# Designing a minibinder for a Triparma PAS domain-containing protein

Target sequence: MGEPIKKWTPRDILNAELPPHYPACPSDWSDVHPDSITPLSEVYENICDDDVALFNQIRRPKGAWLISVSSDLTHKIITASNKFVTDMGYNDGELIGHNCKKLQNGVMQKDGEWNSIENKKLTDAFKTSSDVNVRLLNFKGDGRPFGNSLTILVLRDKDGSPLYHLGVIKVVAPPVSPSLSSDGNKRSTSSSEESTAKKPKKK

Starting binder: SKMEEIKRLSKELLDIAMDIVYLLDFLKDSGGDPDDELERKTAKEVKKLLKEYKKVAKKLEKVGKDNKEAMEFIEFLTEAIKKRM

Computed backbone of the complex, before any changes:
């Protein structure tokens, strides 16, 4: 394996950040948020054994993850971890059942601004059913910006067909926010609209 | 109450608008290839959601016609959709 100097796949990136290996118990659902629509046991029944093993590894630190159905064009969150819901700081019912692009402040976002290159990568990956890693400017429920190192893995059935997208979120330092640096376009204008200029997209 | 109905319809309208915006942004990022099956399915879903959006917007206009915030909210969401089309 690995003769070239290491082209890191999205799975390699995740593995580099996981704690030391030990087996996760498949019946330990304590990291799953109770508002989840689809039980995690159903996801596990449907995906192939290799993806079960990977998901167990990803869940060991009880971090922030979410699941959507690959064939759902709007990619609504059907299952998520407690950590995801808590860390994002939105109100009950605002994340599960919606798509993750809400974290980019989607309706308020001006087209193509902060995350356009990364959103293009996400779109291309969705069209090809490929794993992908992107870095997005996102916003918590209270408006604070953060960097989202988002990895999307395609979880596949036992025949290799895509079933789910697993999103794994790592909170990192936010990128430079260009709208904050340019908000002085009119110095006498003291406020308004600053929040509408801060728009990342995430999928 | 009337105000409760305005709130309920506003939330429903926002949810539909977010789905429409999501799919329109996907189509823009995809480049509009008419031979791509996924793009065709997505475009069909947008048309379905636009019909639903219009129905809910009409209901909200009827209930909220004397409520400036509701009328401005409808206009805001409609403009966000139009910008992406």
């Amino acid at each position: 394996m690995g003769e070239p100097i290491k082209k890191w796949t999205p799975r390699d990136i995740l593995n580099a950040e996981l704690p030391p290996h030990y087996p996760a118990c498949p019946s330990d659902w304590s990291d799953v948020h109770p508002d989840s629509i689809t039980p995690l046991s159903e996801v596990y029944e449907n995906i192939c054994d290799d993806d079960v093993a990977l998901f167990n590894q990803i869940r060991r630190p009880k971090g922030a993850w979410l699941i959507s159905v690959s064939s759902d064009l709007t990619h609504k969150i059907i299952t998520a971890s407690n950590k995801f819901v808590t860390d994002m700081g939105y109100n009950d019912g605002e994340l599960i059942g919606h798509n993750c692009k809400k974290l980019q402040n989607g309706v308020m976002q001006k087209d193509g601004e902060w995350n356009s290159i990364e959103n293009k990568k996400l779109t291309d990956a969705f069209k090809t059913s490929s794993d992908v890693n992107v870095r997005l400017l996102n916003f918590k429920g209270d408006g604070r910006p953060f960097g989202n190192s988002l990895t999307i893995l395609v979880l596949r059935d036992k025949d290799g067909s895509p079933l789910y997208h697993l999103g794994v979120i790592k909170v990192v330092a936010p990128p430079v926010s260009p709208s904050l640096s340019s908000d002085g376009n009119k110095r006498s204008t003291s406020s308004s609209e600053e929040s509408t200029a801060k728009k990342p997209k995430k999928k | 109450s009337k105000m409760e109905e305005i709130k309920r319809l506003s939330k429903e309208l926002l949810d539909i608008a977010m789905d429409i915006v999501y799919l329109l942004d996907f189509l823009k990022d995809s480049g509009g290839d008419p031979d791509d099956e996924l793009e065709r399915k997505t475009a069909k879903e947008v048309k379905k959601l636009l019909k639903e959006y219009k129905k809910v917007a009409k209901k909200l206009e009827k209930v909220g016609k004397d409520n400036k915030e509701a009328m401005e909210f409808i206009e805001f969401l409609t403009e966000a959709i139009k910008k992406r089309m």

Each effect below is judged from a predicted interface, so structures and outcomes alike are computed, not measured.

## Round 1: Leu14→Phe and Asp19→Asn

Which way do these mutations move predicted binding?

Result: It deteriorates sharply, and the starting sequence remains the parent. Binder Asp19 ordinarily rests on target Thr74 and forms a salt bridge with Lys76, while binder Leu14 grazes target Val107. The variant cannot be placed reliably, so either the lost charge or the added bulk could be responsible.

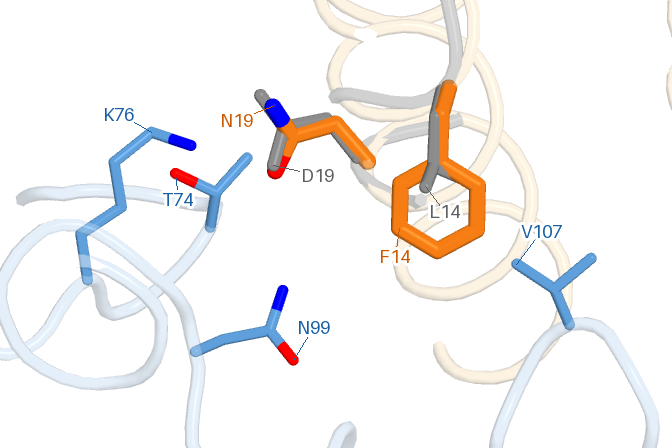
Leu14→Phe and Asp19→Asn overlaid on the parent's pose near Thr74, Lys76 and Val107, with old side chains gray, new ones orange and target residues blue. Throughout, dashed lines are the polar contacts of just the one model drawn; the description keeps to bonds found in a majority of the models.

## Round 2: Met18→Glu and Thr42→Ile

Does this pair favour or disfavour binding?

Result: It favours predicted binding, and the variant becomes the parent sequence. Met18 lies against target Val107, whereas Glu18 hydrogen-bonds to target His98 and pairs with positively charged Lys102. Position 42 only skims target Leu73 either way. The new polar contacts are a plausible cause, though neither mutation is tested alone.

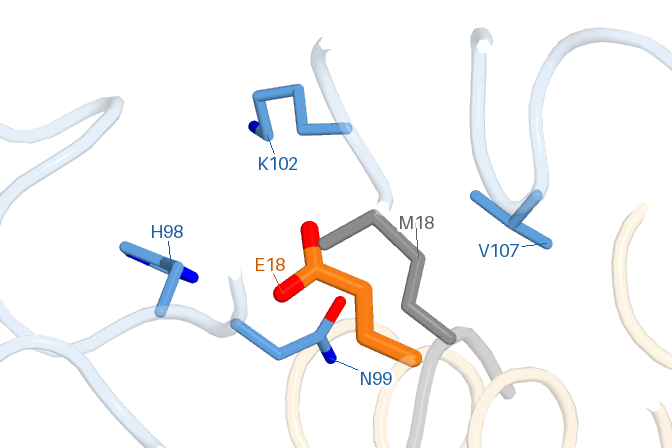
Met18→Glu with target His98, Lys102 and Val107.

## Round 3: Tyr22→Gly and Leu77→Phe

Where does this variant land relative to the parent sequence?

Result: Far below it in predicted binding, so it is dropped. Tyr22 nestles against target Thr74, His75, Asn99 and Lys101 and hydrogen-bonds to His75; Leu77 just brushes target Val107. No dependable pose emerges. Glycine removes the ring and tends to destabilise helices, making it the likelier cause.

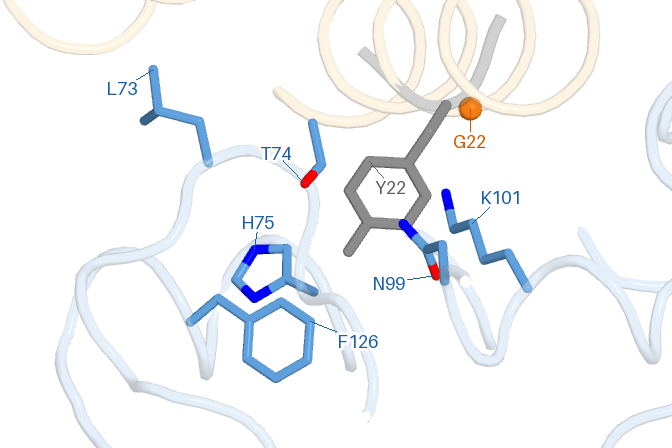
Tyr22→Gly with target Thr74, His75, Asn99 and Lys101.

## Round 4: Leu14→Glu and Lys41→Ala

Do these mutations damage binding?

Result: They don't; predicted binding improves, and both join the parent sequence. Glu14 gives up leucine's faint contact with target Val107, and Ala41 only grazes target Leu73, which the lysine leans on. Binder Phe76 gains contact with Val107, but these small shifts do not clearly explain the improvement.

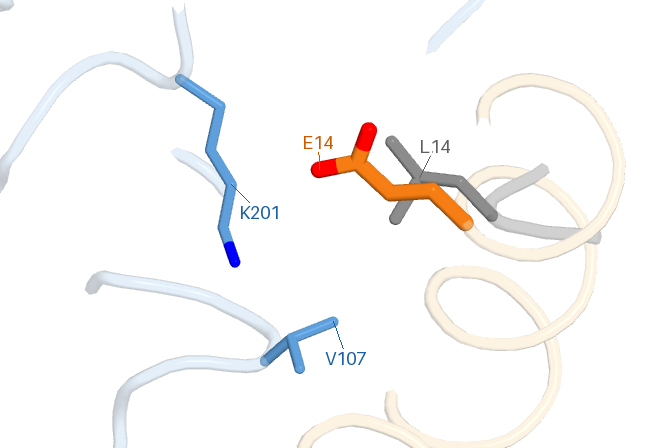
Leu14→Glu with target Val107 and Lys201.

## Round 5: Asp19→Glu and Val21→Ala

Is this variant a tighter or a looser binder than the parent sequence?

Result: Much looser, by prediction, and it is discarded. Glu19 keeps aspartate's contacts with target Thr74 and Lys76, while Ala21 loses valine's contact with target Val107, as does binder Phe76. Reduced hydrophobic packing or a poorer fit of the longer acid could each contribute.

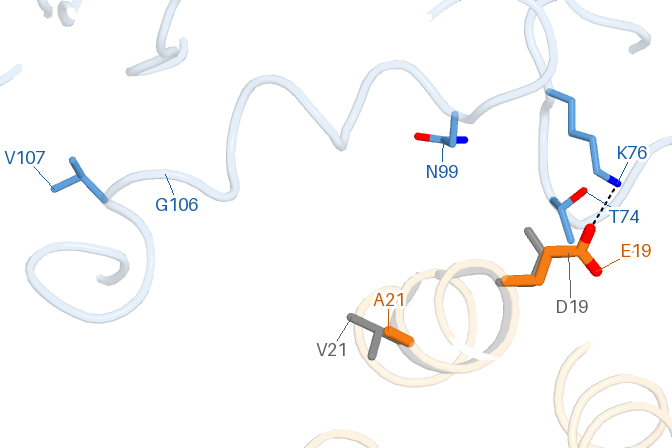
Asp19→Glu and Val21→Ala with target Thr74, Lys76 and Val107.

## Round 6: Glu18→Phe

In which direction does this mutation shift predicted binding?

Result: Downward, so Glu18 stays. The ring lies against target Lys101, Lys102, Val107 and Met108, but cannot reproduce glutamate's hydrogen bond to His98 or salt bridge with Lys102. Binder Asp29 also loses its bridge to target Lys101. This lone mutation suggests that polar pairing is worth more here than broader packing.

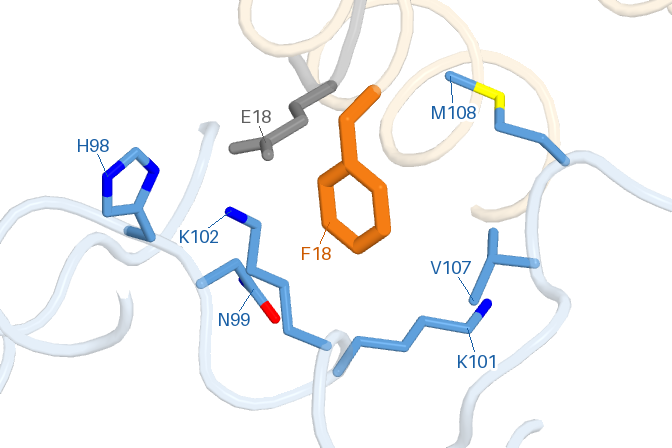
Glu18→Phe with target His98, Lys101, Lys102, Val107 and Met108.

## Round 7: Asp29→Asn and Ile42→Thr

Do these changes work for or against binding?

Result: Against it, in the prediction, and the parent sequence stands. Asp29 pairs with target Lys101 and touches Asn119; neutral Asn29 instead meets Lys120 and Thr123, with a backbone hydrogen bond to Lys120. Thr42 loosens isoleucine's contact with target Leu73. Lost charge and lost hydrophobic contact are both plausible costs.

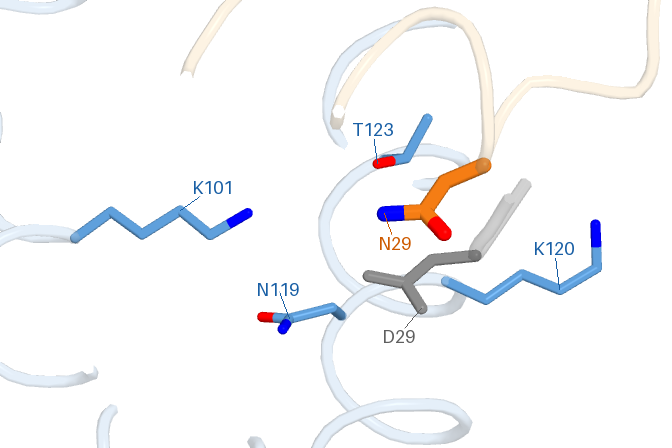
Asp29→Asn with target Lys101, Asn119, Lys120 and Thr123.

## Round 8: Asp15→Leu and Asp19→Gln

How does this variant rank against the parent sequence?

Result: Far lower in predicted binding, so neither mutation is kept. The variant has no trustworthy pose. Asp15 only skims target His98, whereas Asp19 supplies a salt bridge to target Lys76 that glutamine cannot make. Suspicion falls on position 19, without clearing Leu15.

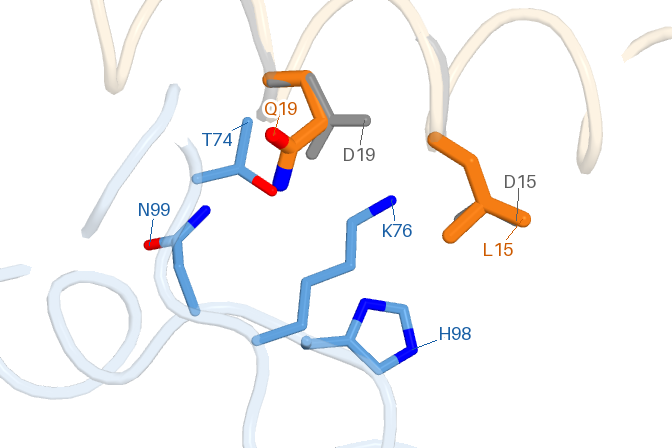
Asp15→Leu and Asp19→Gln overlaid on the parent's pose near target Thr74, Lys76 and His98.

## Round 9: Ala80→Ser

Does this mutation harm binding?

Result: It doesn't; predicted binding is about stable, and the parent keeps Ala80. Both small side chains lightly touch target Val107, so an added hydroxyl seems tolerable. Binder Arg84 loses a hydrogen bond to the backbone of target Gln109 at little apparent cost.

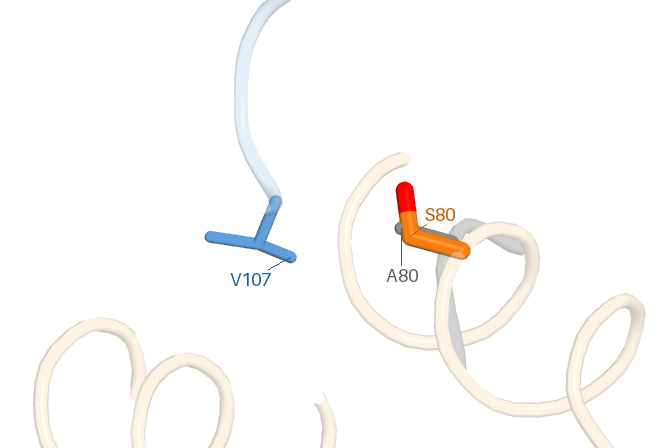
Ala80→Ser with target Val107.

## Round 10: Lys28→Glu and Leu77→Ile

Does this variant bind more tightly or more loosely than the parent sequence?

Result: Neither; predicted affinity roughly matches, and the parent is retained. Position 28 swaps a glancing contact with target Asp111 for a salt bridge with Lys110, and position 77 goes from brushing target Val107 to resting on Meanwhile-exposed Met108. Offsetting this, perhaps, binder Phe76 leaves target Val107 and binder Arg84 loses its hydrogen bond to target Gly106.

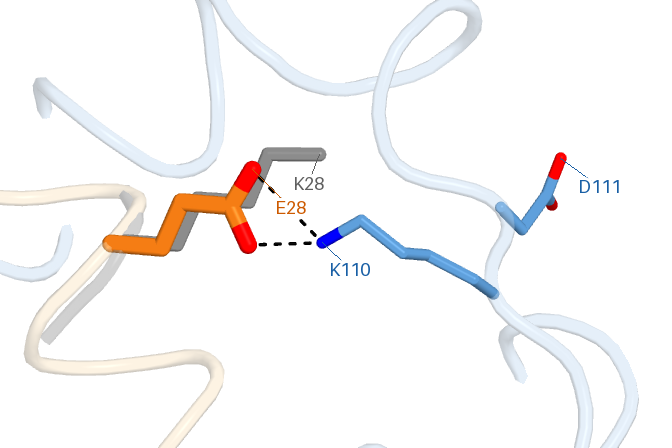
Lys28→Glu with target Lys110 and Asp111.

## Round 11: Ser10→Arg and Glu45→Leu

What happens to predicted binding with these mutations?

Result: It deteriorates, and both are set aside. Position 10 makes no lasting target contact in either form, and Leu45 rests on target Leu73 just as glutamate does. Binder Asp29 loses its bridge to target Lys101, while binder Asp36 gains one to target Lys127. The contacts offer no clear explanation.

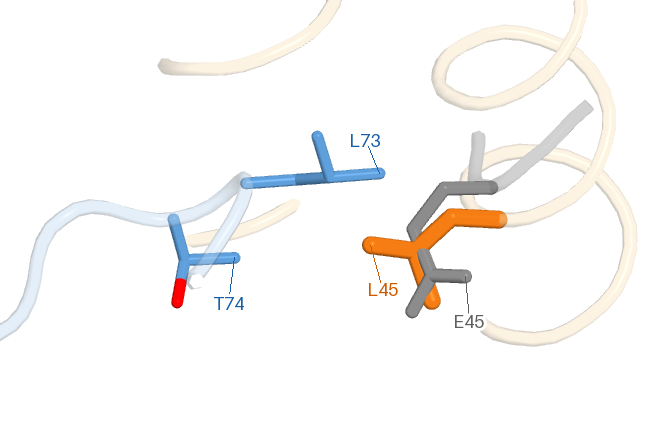
Glu45→Leu with target Leu73 and Thr74.

## Round 12: Asp19→Leu and Ala41→Gln

Is binding favoured or disfavoured by this pair?

Result: Strongly disfavoured, by prediction, so the parent sequence is unchanged. Leu19 still touches target Thr74 but forfeits the salt bridge with Lys76. Gln41, like alanine, only grazes target Leu73. Asn, Glu, Gln and Leu at position 19 all appear in much poorer variants, suggesting that aspartate's charge and length both matter, although each comes with a second mutation.

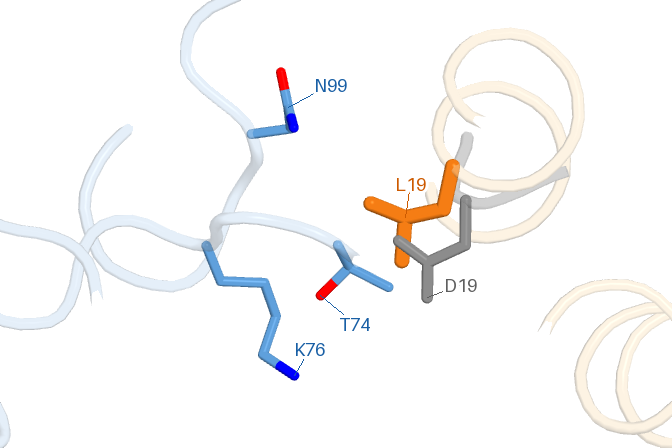
Asp19→Leu with target Thr74, Lys76 and Asn99.

## Round 13: Leu23→Ala and Glu45→Asp

Does this variant sit above or below the parent sequence?

Result: Far below in predicted binding, and it is not kept. Leu23 covers target Leu73 and Thr74, and Glu45 leans on Leu73; Ala23 loses steady contact and Asp45 scarcely reaches. The binder shifts, and its Tyr22 loses the hydrogen bond to target His75. Shortening both side chains probably removes support that positions the first helix.

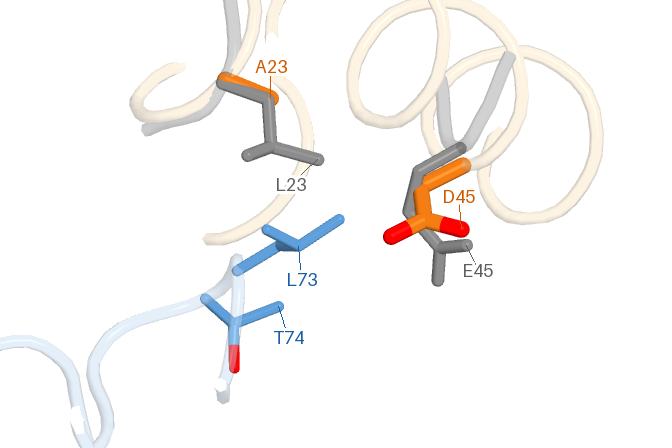
Leu23→Ala and Glu45→Asp with target Leu73 and Thr74.

## Round 14: Ser10→Asn and Asp15→Ser

Does binding suffer from these mutations?

Result: It doesn't; predicted binding holds about level, and the parent sequence carries on. Asn10 picks up a faint contact with target Lys202, while Ser15 loses aspartate's equally faint one with target His98. Both positions appear peripheral.

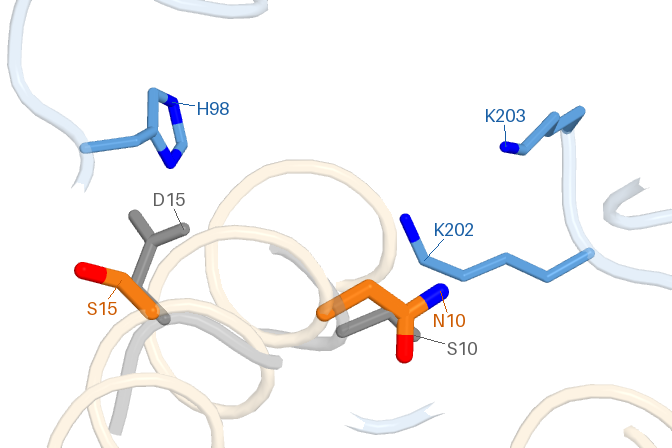
Ser10→Asn and Asp15→Ser with target His98 and Lys202.

## Round 15: Phe76→Gln

Does this mutation tighten or loosen binding relative to the parent sequence?

Result: It tightens predicted binding, and Gln76 enters the parent sequence. Binder Phe76 touches target Val107 and Met108, while glutamine touches only Met108. Binder Lys28 gains a salt bridge with target Asp111, but binder Asp25 and Asp29 also approach that acid, and Asp29 loses its bridge to target Lys101. A slimmer, polar side chain may let the binder settle better, though the mixed contacts leave this uncertain.

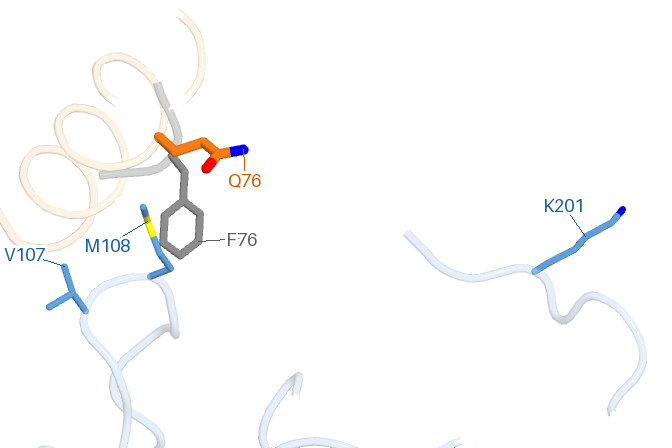
Phe76→Gln with target Val107 and Met108.

## Round 16: Asp25→Asn and Phe73→Met

Does predicted binding rise or fall with this pair?

Result: It falls, and the parent sequence is retained. Asn25 avoids aspartate's repulsion from target Asp111 but sacrifices the salt bridge with Lys101, which binder Asp29 takes up. Met73 loses phenylalanine's contact with target Met108, and binder Gln76 and Leu77 lose theirs too. Either the neutralised acid or the uncovered methionine could account for the decline.

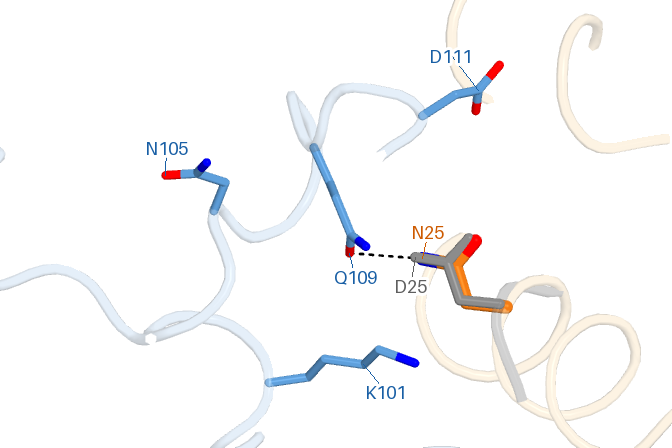
Asp25→Asn with target Lys101 and Asp111.

## What this target wants from a binder

The best design is the round 15 variant, carrying Leu14→Glu, Met18→Glu, Lys41→Ala, Thr42→Ile and Phe76→Gln. It has a confidently modelled interface and is predicted to bind far better than the start.

Final binder: SKMEEIKRLSKELEDIAEDIVYLLDFLKDSGGDPDDELERAIAKEVKKLLKEYKKVAKKLEKVGKDNKEAMEFIEQLTEAIKKRM

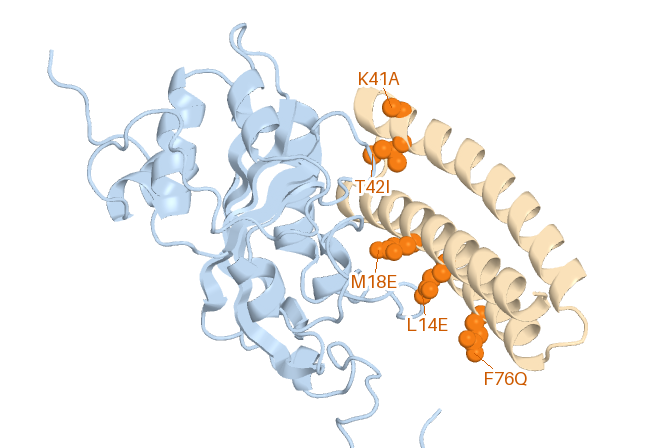
The final complex, with the target pale blue, the binder pale orange and side chains that differ from the start as orange spheres.

The predictions favour a first helix that combines well-placed acids with large packing side chains. Its acids are Glu18 beside target His98, Asp19 paired with target Lys76, and Asp25 paired with target Lys101. Aromatic Tyr22 lies against target Thr74, His75, Asn99 and Lys101, hydrophobic Leu23 covers target Leu73 and Thr74, and Phe26, never varied, meets target Thr123 and Phe126.

On the second helix, the unvaried Leu38 and Glu39 engage target Lys127, and Glu45 reaches target Leu73. On the third, Phe73, Gln76 and Leu77 surround target Met108, with glutamine preferred to phenylalanine at 76. Binder positions 10, 15 and 80 accept the small polar replacements tried.

The predictions argue against an aromatic ring in place of Glu18 and, on evidence from paired mutations only, against replacing Asp19, shrinking Val21, Tyr22, Leu23 or Phe73, changing Glu45, or neutralising Asp25 or Asp29. Extra hydrophobic contact alone is no guarantee of better predicted binding to this lysine-rich surface.